Mutations in a nanobody designed against a TNase-like domain-containing protein

The starting design was a 119-residue nanobody (VHH) modelled against a TNase-like domain-containing protein from Alphaproteobacteria. Nothing here was measured: all structures and outcomes were computed.

Target sequence: MILLAAALACAPVATDGDSIRLCSGERVRLLGVDAPELGGCHPRGRHCAPGDPIASRDNLRRLIEGKALKIERIAKDRYGRTIARVRVNGRDLSCAQLAGGFAIYRRDWDNGLRIWKECGR

Starting design: EVQLVESGGGLVKPGGSLRLSCAASGFTRRLSMMFWFRQAPGKEREFVSAIMSNGITSYADSVKGRFTISRDNAKNSLYLQMNSLRAEDTAVYYCVTKQLVDMDLKTYWGQGTLVTVSS

Predicted complex (target, then binder):
């Protein structure tokens, strides 16, 4: 038996270790974290996040696969992505990526230290 | 077995300094995030500072400029240099880390070390 997902259902997709594309087309970026880039590192006055971009994306993919996302939208960035806190089964995905070593923390991207305060609890 | 053990707490006068240490042992993976939290009597635990294994740091506004977090990855040790101490810094200080285990987040806390800032 083959499930044909294209005609009946869509699921959120991890596009990078810090980014999810929703079925609506909305692009969501995890609050406060920076993951290694699949498209390569582009120096823009700061260093890119180190590590394996495929492993980073695959970890986020596993965290969201088959799960309902709880999304707290915070802001939009200059590229139209929604910056958000995203949870699955009570687990903050920014904290999960940080704890697994799949992303680095960016203080200037973490409004009110929300991610650090959550990750330490 | 896994352990986080804090040390370096004590009694100090306002304006003084202390250096806290945390030794991590028994962990099978390198610790990604390490934290200092504190809890004053009768209050909830509060974030003090955090450091990533690659050295990126963050601080609560109340301690910024006075406290410095650092770590030694080879020794699995965490440090907090506390300068210009105030009465409001009196608390039990905890070393904390979090690990992702089989897609679950697990938090590990030390037993704490008491810092008292008093005349």
């Amino acid at each position: 038996m083959i499930l044909l997902a294209a005609a009946l259902a869509c699921a959120p997709v991890a596009t990078d270790g810090d980014s999810i594309r929703l079925c609506s087309g909305e692009r969501v970026r995890l609050l406060g974290v920076d993951a290694p880039e699949l498209g390569g590192c582009h120096p823009r006055g700061r260093h890119c996040a180190p590590g394996d971009p495929i492993a980073s994306r695959d970890n986020l993919r596993r965290l969201i696969e088959g799960k309902a996302l709880k999304i707290e939208r915070i802001a939009k960035d200059r590229y139209g992505r929604t910056i958000a806190r995203v949870r699955v089964n009570g687990r903050d995905l920014s904290c999960a990526q940080l704890a697994g070593g799949f992303a680095i923390y960016r203080r200037d991207w973490d409004n009110g230290l929300r991610i650090w305060k959550e990750c330490g609890r | 077995e896994v352990q986080l053990v804090e040390s370096g707490g004590g009694l100090v006068k306002p304006g003084g300094s202390l250096r806290l240490s945390c030794a991590a042992s028994g962990f099978t993976r390198r610790l990604s995030m390490m934290f200092w939290f504190r809890q004053a009597p009768g209050k909830e635990r509060e974030f003090v500072s955090a450091i990533m294994s690659n050295g990126i740091t963050s601080y609560a506004d109340s301690v910024k400029g006075r406290f410095t977090i650092s770590r030694d990855n080879a020794k699995n040790s965490l440090y907090l240099q506390m300068n210009s101490l105030r009465a409001e810094d009196t608390a039990v200080y905890y070393c904390v880390t979090k690990q992702l285990v089989d897609m679950d987040l697990k938090t590990y806390w030390g037993q704490g070390t008491l810092v008292t800032v008093s005349s």

Numbering runs sequentially along each chain and follows no antibody scheme. The nanobody sat on a patch of helices and loops. Its M33, F35, A50, M52 and S58 gathered around target W116, while its K98 hydrogen-bonded to the backbone of target C119 and R121. Further along CDR3, L100 and L105 covered the target helix from C95 to G100, M103 rested on target R62 and L63, and D104 formed a salt bridge with target R91.

Each trial was compared with the parent sequence, meaning the best design up to that point. All mutations were in the binder.

Trial 1. Let's talk about A50Y, in CDR2. It was predicted to hurt binding badly. The alanine had pressed its methyl group against target W116, whereas the tyrosine variant could not be placed reliably on the target. A large ring probably had no room so close to the tryptophan. The parent sequence stayed as it was.

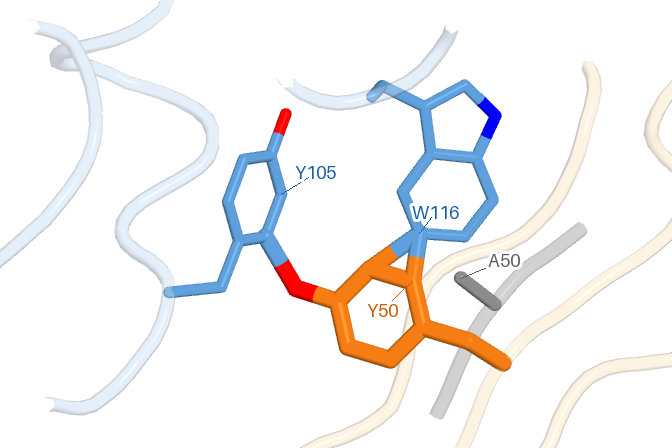
A50Y beside target Y105 and W116, with the old side chain in gray, the new one in orange and target residues in blue. These views use one predicted model apiece and draw its polar contacts as dashes; the text goes by what most predictions agree on, which may be fewer bonds.

Trial 2. For this binder, F35Y in CDR1 plus I56E in CDR2 was computed to be roughly binding-neutral. F35 had lain against target W116, C119 and G120. Tyrosine gave up the tryptophan contact but added hydrogen bonds to the backbone of the other two. Meanwhile E56 only grazed target Y105, where isoleucine had packed. Gains and losses may have cancelled, and neither mutation was kept.

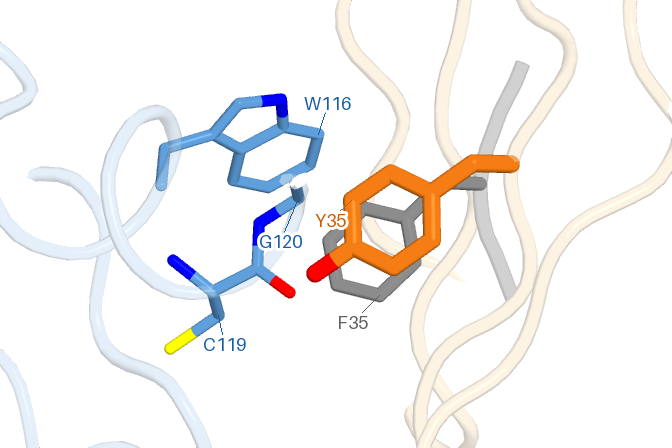
F35Y with target W116, C119 and G120.

Trial 3. The CDR3 variant M103G, modelled in complex with the target, seemed about the same as a binder. Removing the side chain ended its packing on target R62 and L63, and binder L100 and L105 lost helix contacts too. The backbone hydrogen bond to target R91 survived, so the main chain may have mattered more here than the side chain. Methionine was retained.

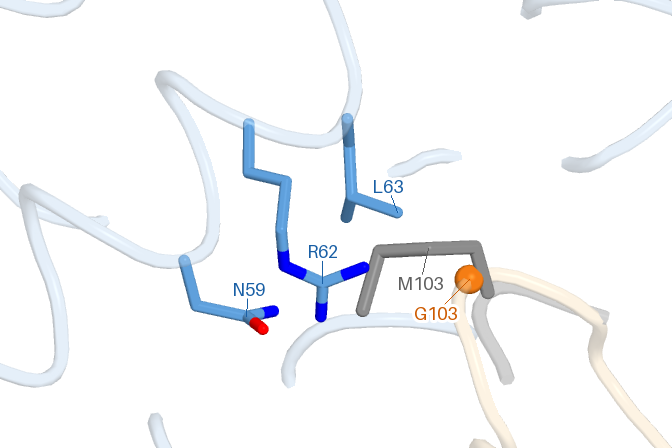
M103G with target N59, R62 and L63.

Trial 4. With K98Y in CDR3, the predicted grip on the target was far looser than before. Lysine had reached the backbone of target C119 and R121, at the end of the chain, and tyrosine left no trustworthy bound arrangement. A flexible side chain tipped with an amine suits backbone oxygens, and a rigid ring probably could not do the same job. The mutation was dropped.

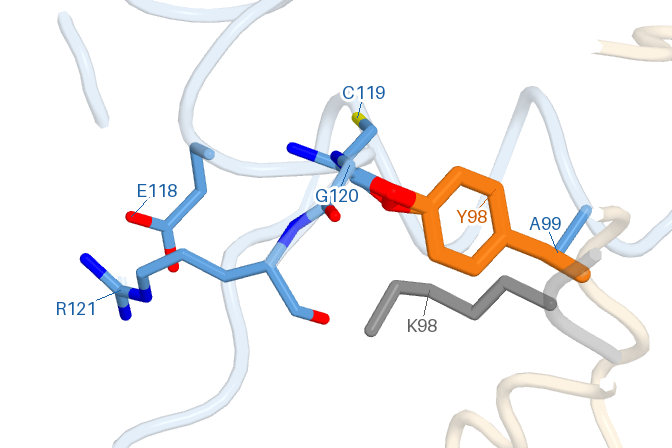
K98Y with target A99 and E118 through R121.

Trial 5. The variant carrying I56V in CDR2 and Q99E in CDR3 was predicted to engage the target more strongly than the parent sequence did. The shorter valine only brushed target Y105, where isoleucine had packed, and position 99 hardly met target A99 before or after. These contacts did not explain the gain, and neither mutation could be credited alone. Both entered the parent sequence.

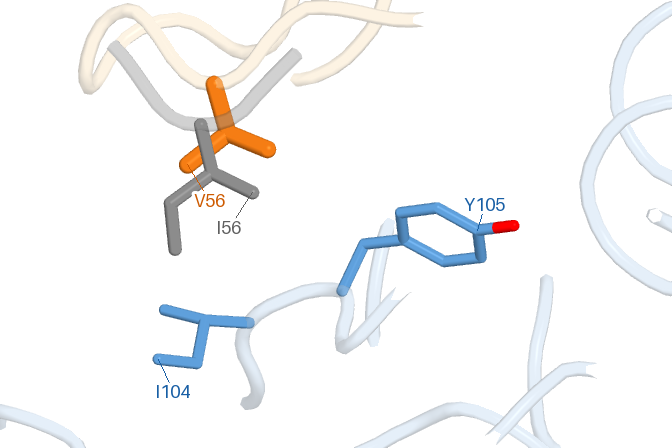
I56V with target I104 and Y105.

Trial 6. On this new background, the K98Y variant's affinity was estimated to be far lower than that of the parent sequence. Again no convincing complex emerged, which strengthened the inference that lysine's hydrogen bonds to the target backbone, or its slender shape, were needed. Lysine stayed.

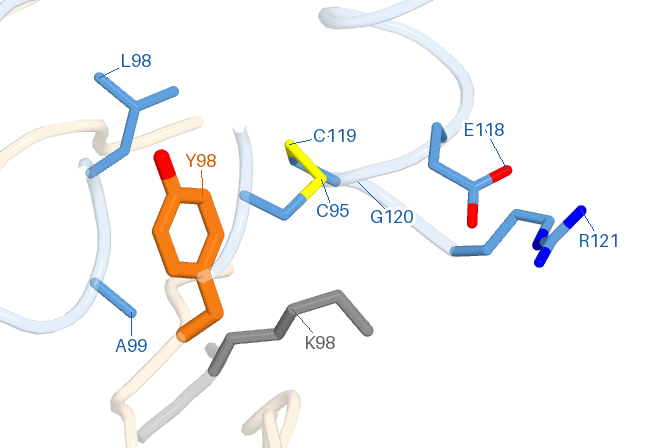
K98Y with target C95, L98, A99 and E118 through R121.

Trial 7. Let's talk about F35H together with A50D. The pair was predicted to hurt binding severely. Both original side chains had touched target W116, and the variant's position on the target was too uncertain to read contacts from. Burying a carboxylate against tryptophan could be costly, as could making the ring at 35 more polar, but the trial did not separate the two. Both were discarded.

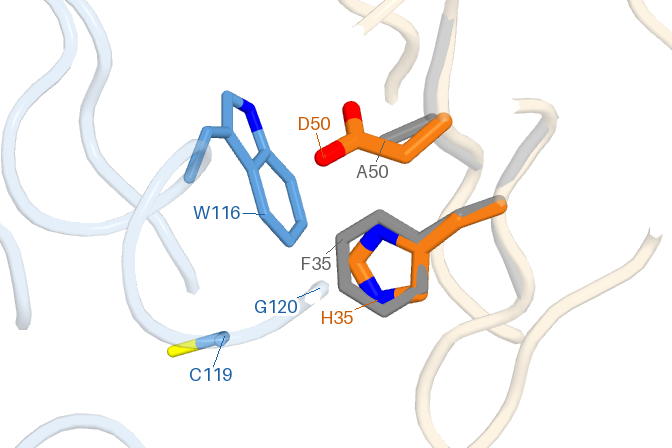
F35H and A50D, with the variant laid onto the earlier design's pose, near target W116, C119 and G120.

Trial 8. For this binder, L100I in CDR3 was computed to hinder binding greatly. Leucine had fitted against target A96, A99 and G100, while the isoleucine variant found no dependable binding mode. Such small target residues allow a close approach to the helix, so the fit probably depended on exact shape, including where the side chain branched. Leucine was kept.

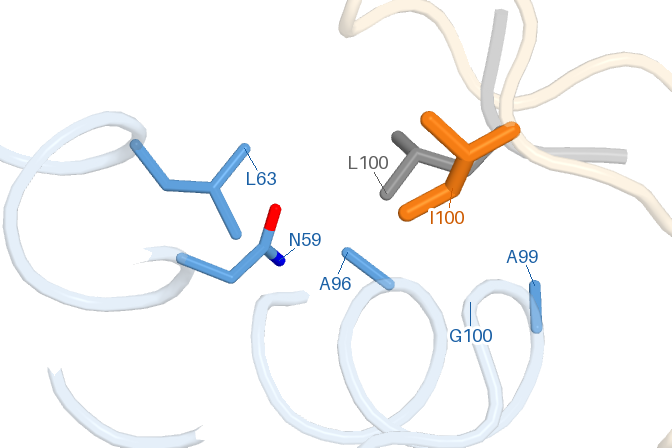
L100I with target N59, L63, A96, A99 and G100.

Trial 9. The CDR3 variant L105I, modelled on the target, appeared to be a stronger binder. Isoleucine touched target R91, C95 and A96, just as leucine had. Elsewhere, binder S32 lost its packing on target A99, and binder M33 and F35 lost theirs on target W116. A snugger local fit was possible, but the contacts gave no clear reason for the gain. L105I was carried forward.

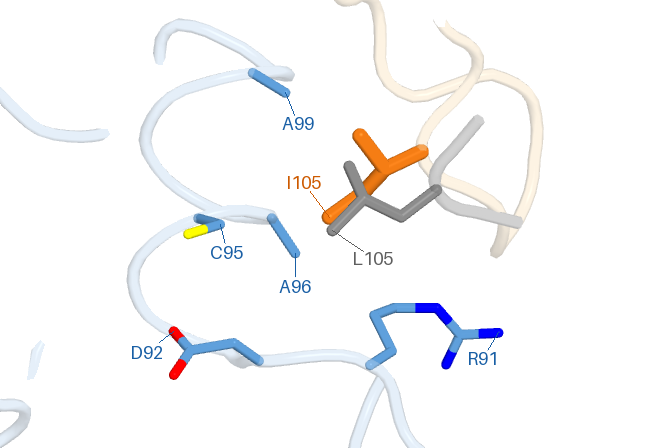
L105I with target R91, D92, C95, A96 and A99.

Trial 10. The L100F variant's modelled grip was much looser than before. Phenylalanine kept leucine's partners and also reached target N59, L63 and F102, yet binder D102 lost its salt bridge and backbone hydrogen bond to target R62. The bigger ring may have pushed the loop out of position. Taken with L100I, this suggested that hydrophobicity alone was not enough here, and leucine remained.

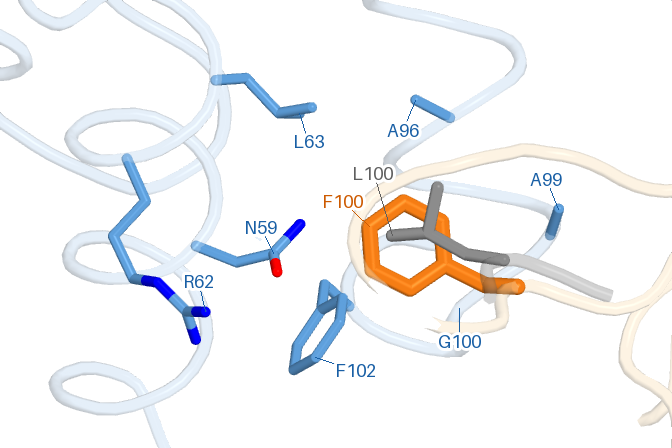
L100F with target N59, R62, L63, A96, A99, G100 and F102.

Trial 11. The variant with F35H and I105M was predicted to engage the target far less strongly than the parent sequence did. Histidine still touched target G120, as phenylalanine had. Methionine kept target C95 but traded target R91 and A96 for A99, and binder D102 again lost both links to target R62. A shifted CDR3 was a plausible cause, though histidine could have contributed. Neither mutation was kept.

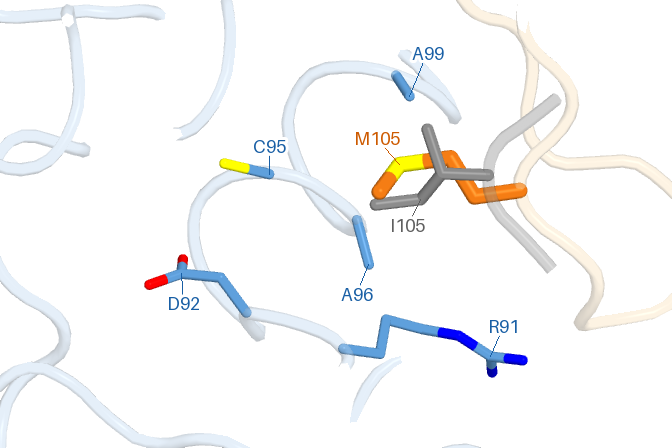
I105M with target R91, D92, C95, A96 and A99.

Trial 12. With R29S in CDR1 and T57Y in CDR2, affinity was estimated to be close to that of the parent sequence. Serine lost the packing and hydrogen bond that arginine had made at target G100. Position 57 bonded to target R107 through its own backbone, which tyrosine preserved. Binder I105 gained contact with target A99, while framework F47 came away from target W116. The pair was not adopted.

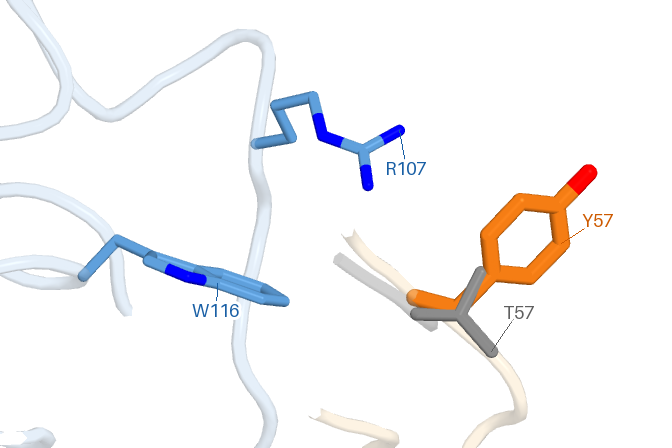
T57Y with target R107 and W116.

Trial 13. Let's talk about R29F. It was predicted to help binding. Arginine had hydrogen-bonded to the backbone of target G100, whereas phenylalanine made no lasting contact, and binder S32 also lost its hydrogen bond to the backbone of target L98. The contacts did not account for the improvement, and an effect on CDR1 shape was only a guess. R29F joined the parent sequence.

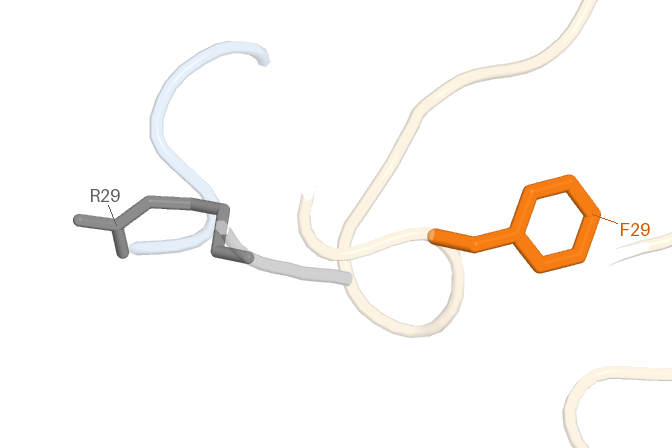
R29F, with the old binder laid onto the new pose and no target residue close enough to draw.

Trial 14. For this binder, R30S in CDR1 was computed to be about binding-neutral. Neither side chain held a steady contact with the target, so removing the charge presumably changed little at the interface. Arginine was left in place.

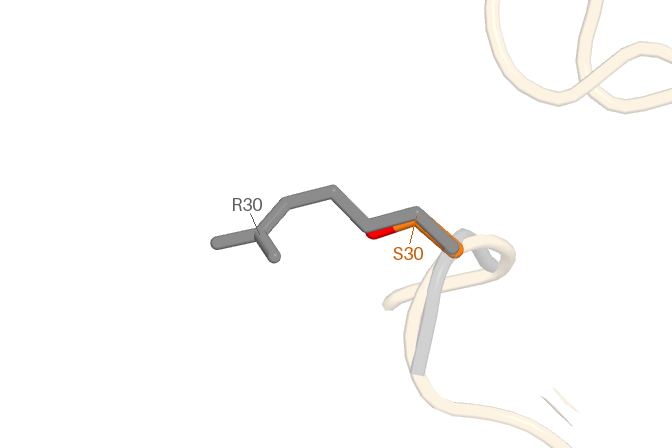
R30S, with no target residue near enough to be shown.

Trial 15. The V56R variant, modelled in the complex, looked like a weaker binder. In the parent sequence, valine by then packed against target Y105. Arginine lay along target R107 instead, bringing positive charges together. Binder T57 lost its backbone hydrogen bond to that same arginine, and binder M33 and I105 lost contact with target C119 and R91, respectively. Repulsion was a likely cause, and valine stayed.

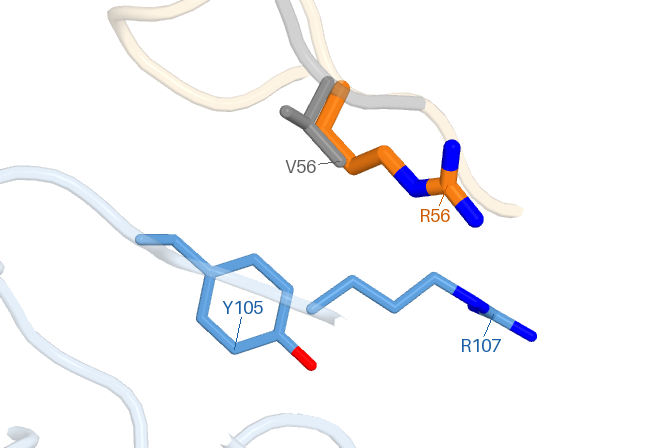
V56R with target Y105 and R107.

Trial 16. With S58D in CDR2, the predicted grip was about as tight as before. Aspartate kept serine's packing on target W116, hydrogen-bonded to it and formed a salt bridge with target R121, which binder F47 now touched too. However, binder M33 and K98 stopped packing on target C119, and binder I105 left target R91. These losses, or the cost of stripping water from a charge, may have offset the new bonds. Serine was retained.

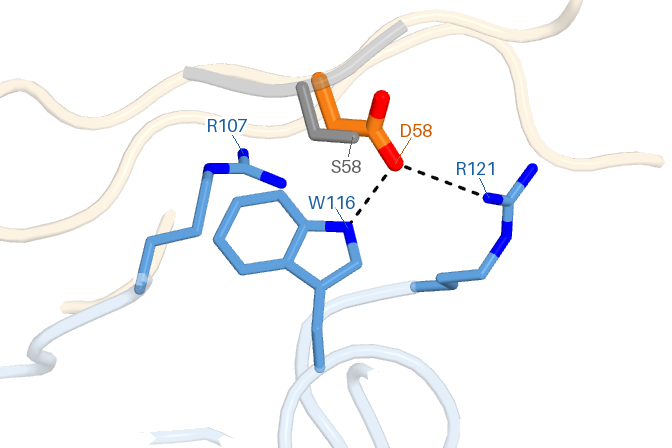
S58D with target R107, W116 and R121.

Trial 17. The E99I variant was predicted to engage the target about as strongly as the parent sequence did. Both side chains only skimmed target A99, suggesting that a negative charge was not essential at this position. Glutamate remained.

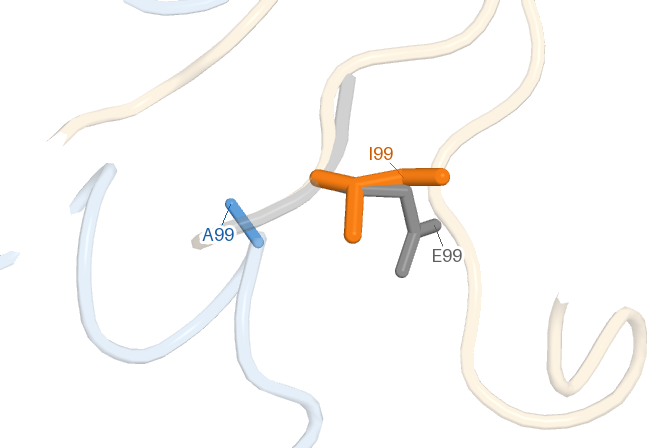
E99I with target A99.

Trial 18. With L31W in CDR1 and D102E in CDR3, affinity was estimated to be lower than that of the parent sequence. Leucine had scarcely reached target L98 and G101, while tryptophan settled against target P50. Glutamate kept the backbone hydrogen bond to target R62 but lost the salt bridge, perhaps because its extra length misplaced the charge. Either mutation could have been responsible, and both were dropped.

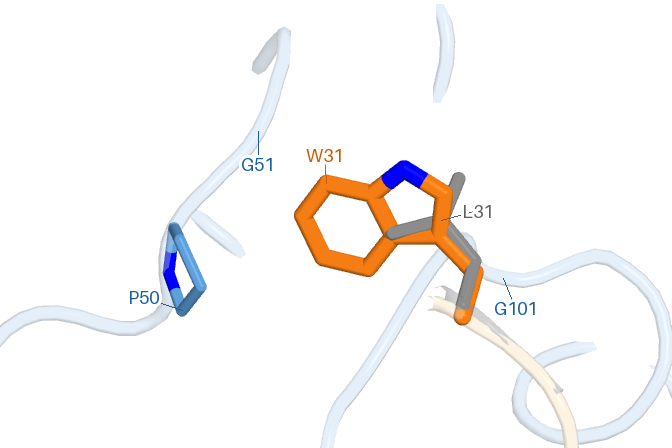
L31W with target P50, G51 and G101.

The best design overall came from trial 13 and carried R29F, I56V, Q99E and L105I. It was predicted to bind far better than the starting design, with a confidently modelled interface.

Final design: EVQLVESGGGLVKPGGSLRLSCAASGFTFRLSMMFWFRQAPGKEREFVSAIMSNGVTSYADSVKGRFTISRDNAKNSLYLQMNSLRAEDTAVYYCVTKELVDMDIKTYWGQGTLVTVSS

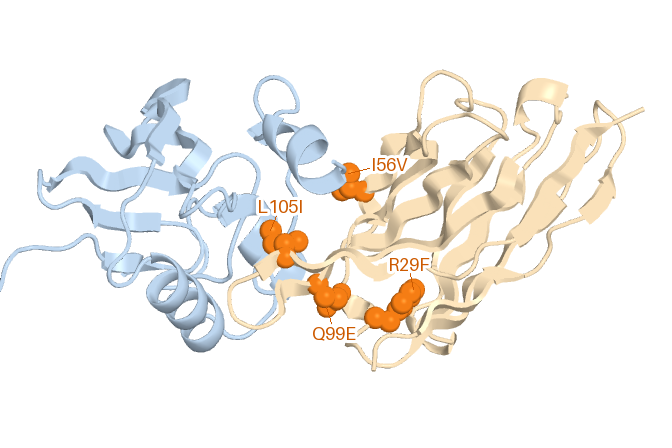
The whole final complex, with the target in pale blue, the binder in pale orange and side chains that differ from the start as orange spheres.

So what did this target want from a binder? The predictions favored close, mostly nonpolar packing around target Y105 and W116, supplied by binder F47, A50, M52, V56 and S58. Position 50 appeared to need a small side chain. Nearby, binder M33 and F35 covered target C119, and binder K98 offered a slim hydrogen-bond donor to the end of the target chain.

On the target helix from C95 to G100, the predictions favored specific aliphatic shapes: leucine at binder position 100 and isoleucine at 105. Beside these, binder D102 and D104 paired their short acidic side chains with target R62 and R91. Phenylalanine was favored at binder position 29 without a steady contact, while positions 30, 58, 99 and 103 tolerated the replacements tried.

The predictions argued against tyrosine at binder position 50 or 98, isoleucine or phenylalanine at 100, and arginine at 56 next to target R107. F35H, A50D, I105M, L31W and D102E also deserved caution, though each was tried only as part of a pair. Keeping binder D102 paired with target R62 looked wise, since the variants seen to lose that salt bridge were all predicted to bind more weakly.